The target is the uncharacterized 14.8 kDa protein in the frd-Gp32 intergenic region of Enterobacteria phage LZ1.

Target sequence: MEIGKKYELNPHRIKSFIDISSSNANMVGIIQENGGWFEVKSILSLDGFDYVTEIICANGEIYNDDGMGDDYFELSEEEFYCFREYKEPTSEEDKVEDKVYDVTKIHCIVDENNVDEIIELLRKTFKA

Starting antibody Fv, numbered sequentially along each chain: VH: QVQLQESGPGLVKPSQTLSLTCSFSGFKADYSKIEVGWIRQPSGKGLEWLAYIYQIGSTNYNPSLKSRLTISKDTSKNQVSLKITSVTAADTAVYFCAYGIRNLFSYWGQGTLVTVSS VL: DIQMTQSTSSLSASVGDRVTITCRASQRIQAVLAWYQQKPGKAVKLLIYYAIRLRSGVPSRFSGSGSGTDYTLTISSLQQEDFATYFCQQYASTPLTFGQGTKLEIK

All structures and binding changes here are computed predictions, unconfirmed by experiment.

The first trial pairs VH Q55I with VL I52F, and predicted binding stays equally poor. Neither the start nor this variant docks convincingly, so no contacts explain the result. The start remains the working design.

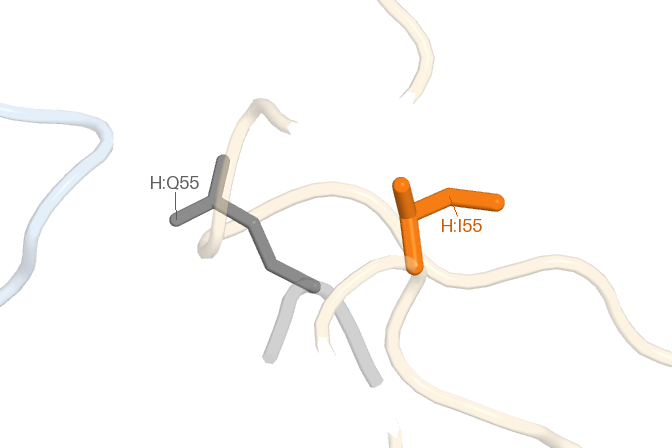
VH Q55I, with the old binder overlaid on the new pose, the old side chain gray and the new one orange; target residues, blue in close-ups, are too distant to draw. The close-ups each come from a single predicted structure, whose polar contacts are dashed; the text counts only contacts that most of the models share.

Given VH A29F and VL V32R, the model expects improved binding. The Fv now takes up a defined position. In CDR-H1, VH F29 lies against the target's M68, G69 and D70 loop, offering far more surface than alanine could. In CDR-L1, VL R32 forms a hydrogen bond to target S76 and a salt bridge with E78, both impossible for a valine side chain. Either mutation or both may be responsible, and both enter the working design.

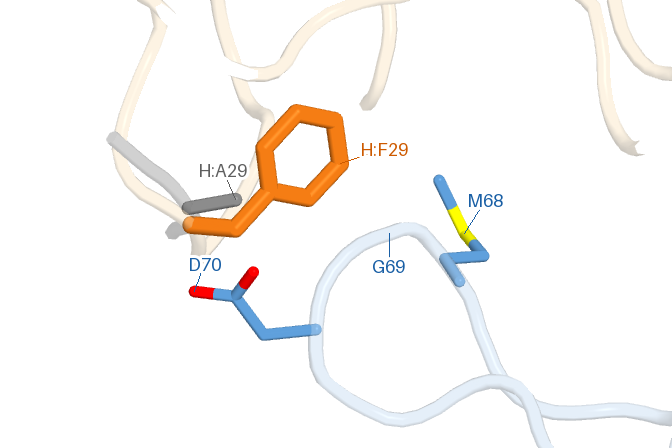
VH A29F beside target M68, G69 and D70.

The VH K33Y and E35L variant seems, in the model, to bind far less strongly than the working design. Beforehand, VH K33 only grazes target N26 and D70, while VH E35 hydrogen-bonds to target S23. Afterwards, no reliable pose emerges. Leucine cannot supply that bond, though the bulky tyrosine may also contribute. Neither is kept.

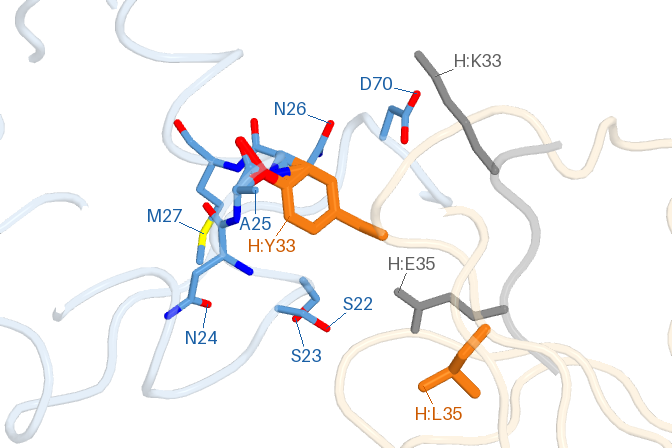
VH K33Y and E35L in an overlay with target S22 through M27 and D70.

With VL R32N and I52S, predicted binding is far worse. The Fv no longer docks convincingly. Asparagine is short and neutral, so it cannot reproduce the arginine's salt bridge with target E78, and serine offers little of the nonpolar surface that VL I52 sets against target L46. Both mutations are dropped.

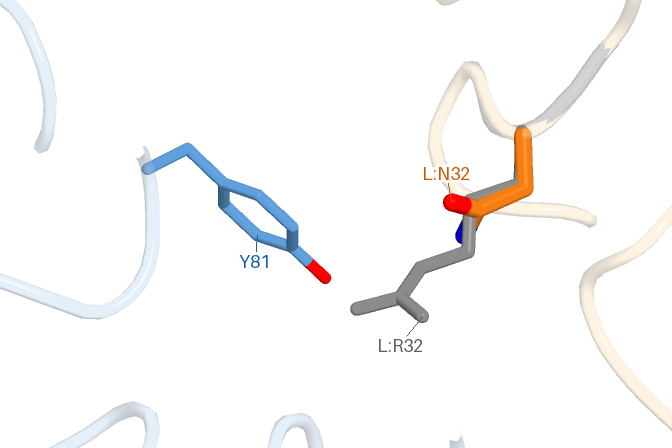
VL R32N in an overlay with target Y81.

The VH L104R and VL Q30Y variant is a stronger predicted binder than the working design. In CDR-H3, VH L104 has no lasting target contact, whereas arginine forms a salt bridge with target E74. VL Y30 rests on target F49 as the glutamine did; a backbone hydrogen bond to target Y51 goes, but VL R32 gains a bond to that residue. The new charge pair is a plausible cause, though untested alone. Both mutations carry forward.

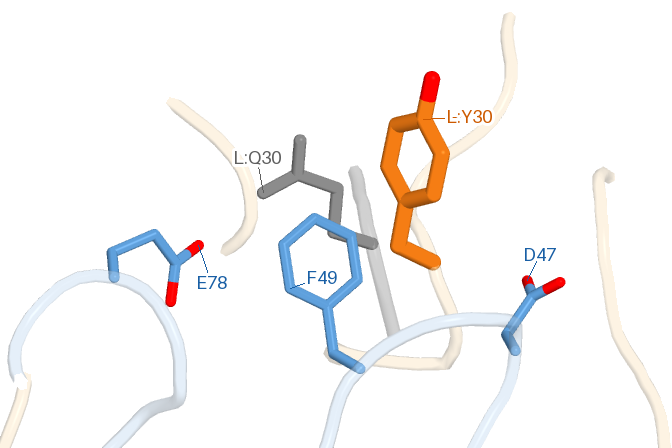
VL Q30Y with target D47, F49 and E78.

After VH Y54D and VL A51T, predicted binding is about unchanged. VH D54 keeps the tyrosine's contact with target S22 and adds a hydrogen bond, but other bonds to target S22, S23 and N26 disappear, so gains and losses may cancel. VL position 51 makes no steady contact with either side chain. The working design stands.

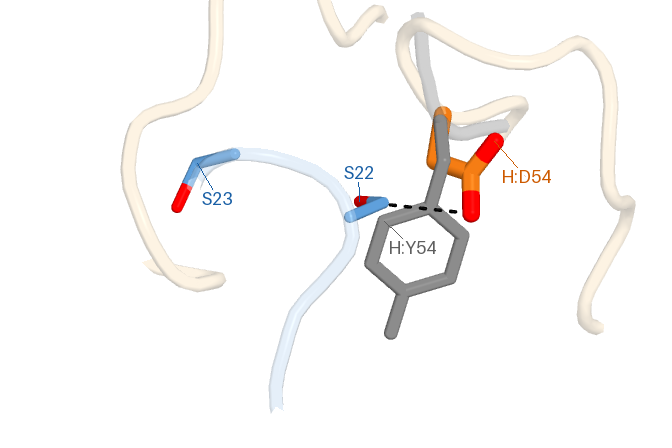
VH Y54D near target S22 and S23.

Given VH E35Q and VL A31H, the model expects greatly diminished binding. It cannot place this variant with confidence. VH E35 hydrogen-bonds to target S23, which glutamine could also do, although without the charge. VL A31 sits against target L46, where histidine may be too large. The trial cannot separate these explanations, and neither mutation is kept.

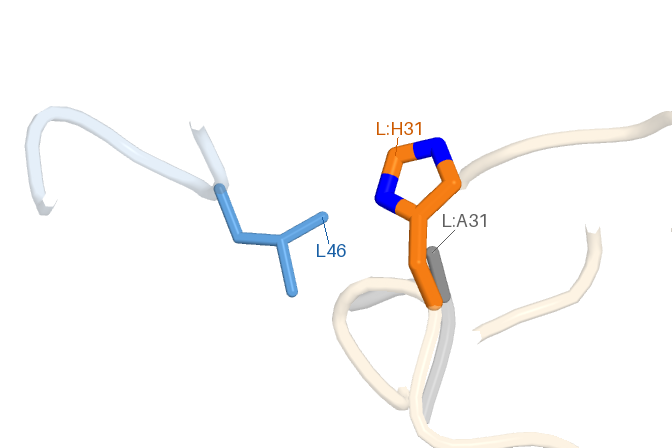
VL A31H in an overlay with target L46.

The VH I56D and I101P variant appears, by prediction, to bind far more strongly than the working design. Each position keeps its partner: target S22 for VH 56 and target Y72 for VH 101. Nearby, VH R102 trades packing against target Y72 for a hydrogen bond, and VH Q55 gains contact with target S23. These small shifts do not explain so large a gain. Proline may steady CDR-H3, and aspartate may suit the polar surroundings better than isoleucine. Both join the working design.

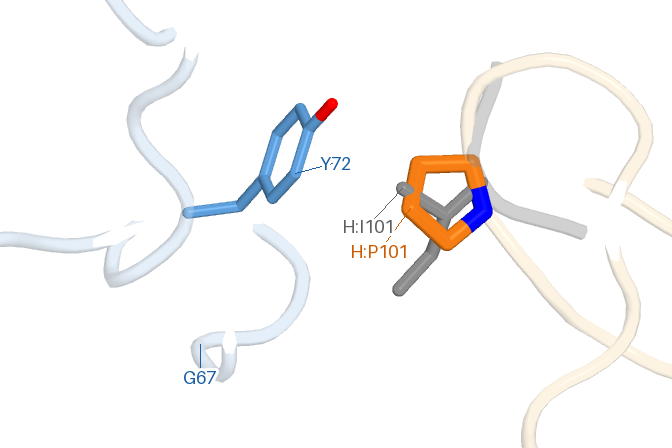
VH I101P with target G67 and Y72.

The VH Y99R and S106A variant is predicted to bind worse. VH Y99 lies against target M68 and hydrogen-bonds to the G69 backbone. Arginine instead pairs with target D70, and VH V2, F27 and F29 all lose contact with M68. Since VH 106 has no steady contact before or after, the likelier cause is that a salt bridge poorly replaces this hydrophobic cluster. The pair is dropped.

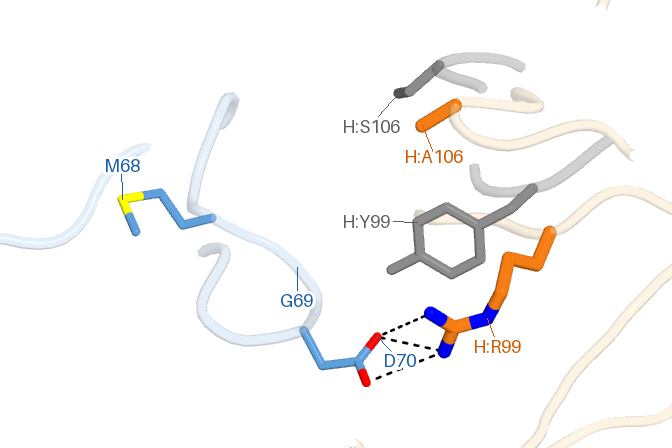
VH Y99R and S106A with target M68, G69 and D70.

After VH Q55Y and VL I52D, computed binding is sharply reduced. No dependable pose remains. VH Q55 touches target S23 and hydrogen-bonds to N26, a fit that tyrosine may disrupt. VL I52 covers target L44 and L46, where aspartate would put a charge against nonpolar side chains. The working design is unchanged.

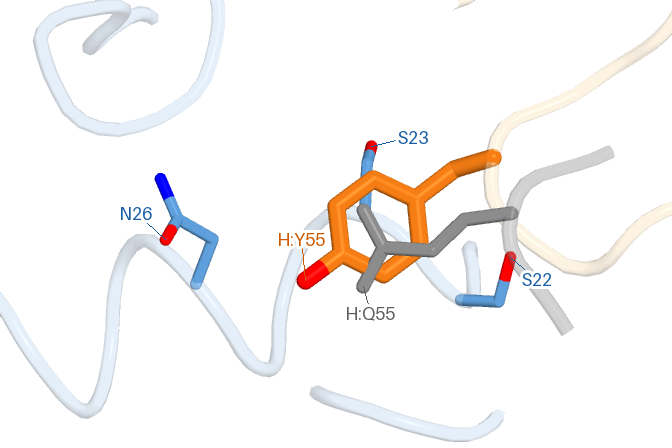
VH Q55Y near target S22, S23 and N26.

Given VH F29N and Y99F, the model expects much weaker binding. VH N29 touches target D70 in place of the M68 and G69 that the ring covered. VH F99 still meets target M68 but, lacking the hydroxyl, loses the bond to the G69 backbone. Both changes plausibly loosen the hold on this loop, despite a new salt bridge from VH K28 to target D71. Neither carries forward.

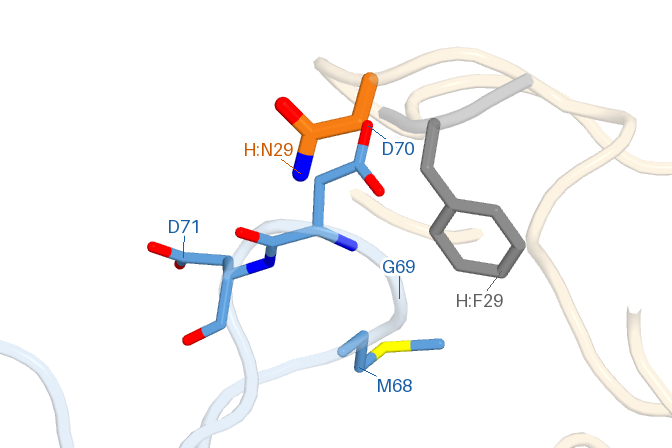
VH F29N beside target M68 through D71.

The VH P101W and R102V variant seems to bind far less strongly than the working design in the prediction. Its placement becomes uncertain. VH R102 forms salt bridges with target E74 and E79 and hydrogen bonds to Y72 and the E74 backbone, a network valine cannot reproduce. Tryptophan may also crowd target Y72, where the compact proline fits. Both are discarded.

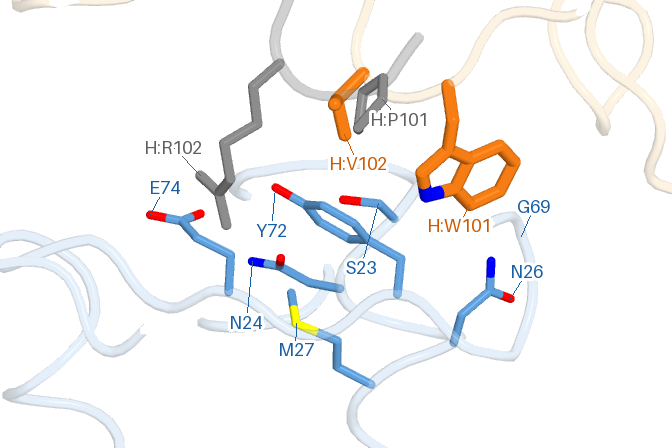
VH P101W and R102V in an overlay with target residues including N24, Y72 and E74.

With VH F29Y and VL Y49K, modelled binding is worse. VH Y29 retains the contacts with target M68 and G69. In the framework, VL K49 exchanges the tyrosine's packing against target D65 for salt bridges with D65 and D66. Elsewhere, VH R102 loses its bridge to target E74, and VL Y30 and Y50 leave target F49 and L46, respectively. The new charge pairs may come at the expense of the wider fit. Neither mutation is kept.

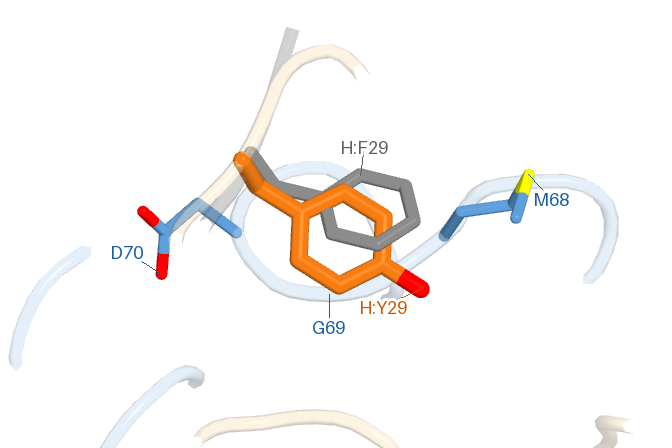
VH F29Y with target M68, G69 and D70.

The VH D56N and VL I52S variant is essentially no different from the working design in predicted binding. VH N56 stays against target S22 and adds a backbone hydrogen bond, while VL S52 loses target L44 and only brushes L46. This tolerance suggests that VL R32N drove the earlier loss alongside I52S, although the background differs. The pair is not adopted.

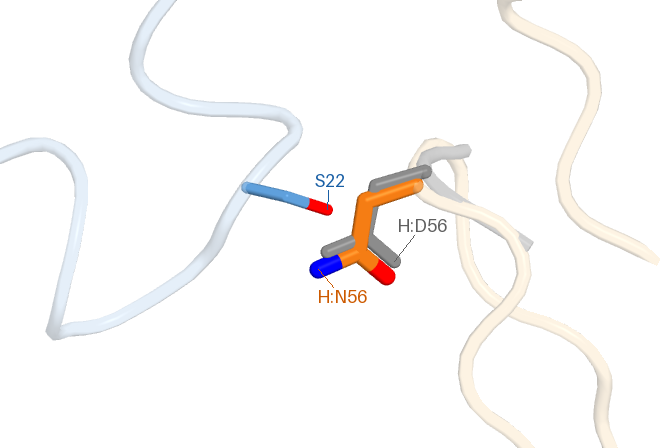
VH D56N beside target S22.

The best design overall carries VH A29F, I56D, I101P and L104R with VL Q30Y and V32R, and is predicted to bind far better than the start.

Final sequence: VH: QVQLQESGPGLVKPSQTLSLTCSFSGFKFDYSKIEVGWIRQPSGKGLEWLAYIYQDGSTNYNPSLKSRLTISKDTSKNQVSLKITSVTAADTAVYFCAYGPRNRFSYWGQGTLVTVSS VL: DIQMTQSTSSLSASVGDRVTITCRASQRIYARLAWYQQKPGKAVKLLIYYAIRLRSGVPSRFSGSGSGTDYTLTISSLQQEDFATYFCQQYASTPLTFGQGTKLEIK

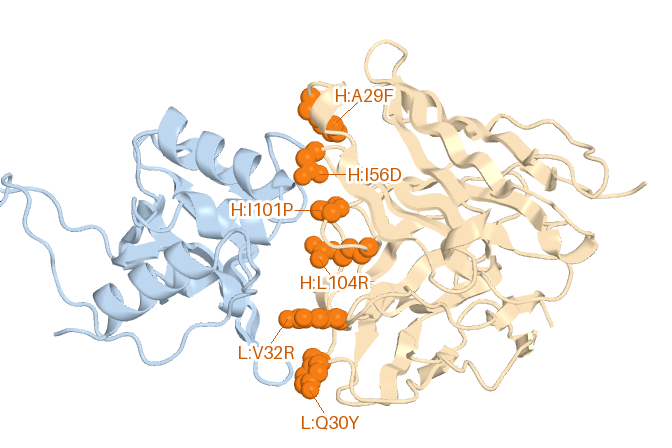
The final complex, with the target pale blue, the binder pale orange and side chains that differ from the start as orange spheres.

Against this target, the predictions favor aromatic rings around its M68 and G69, particularly VH F29 and Y99, the latter with its hydroxyl. They favor arginines facing its acidic residues: VH R102 at E74 and E79, VH R104 at E74, and VL R32 at E78. Compact VH P101 suits target Y72, and polar VH E35, Q55 and D56 or N56 suit the target's S22 to N26 stretch. VL Y30, A31, Y50 and I52 cover the target's hydrophobic L44, L46 and F49, though serine appears tolerable at VL 52.

Because mutations come in pairs, the cautions are inferences. The predictions disfavor replacing VH E35 or R102 or VL R32, adding bulk at VL 31 or VH 55, placing an acid at VL 52, and giving up a well-packed tyrosine at VH 99 or VL 49 for a salt bridge.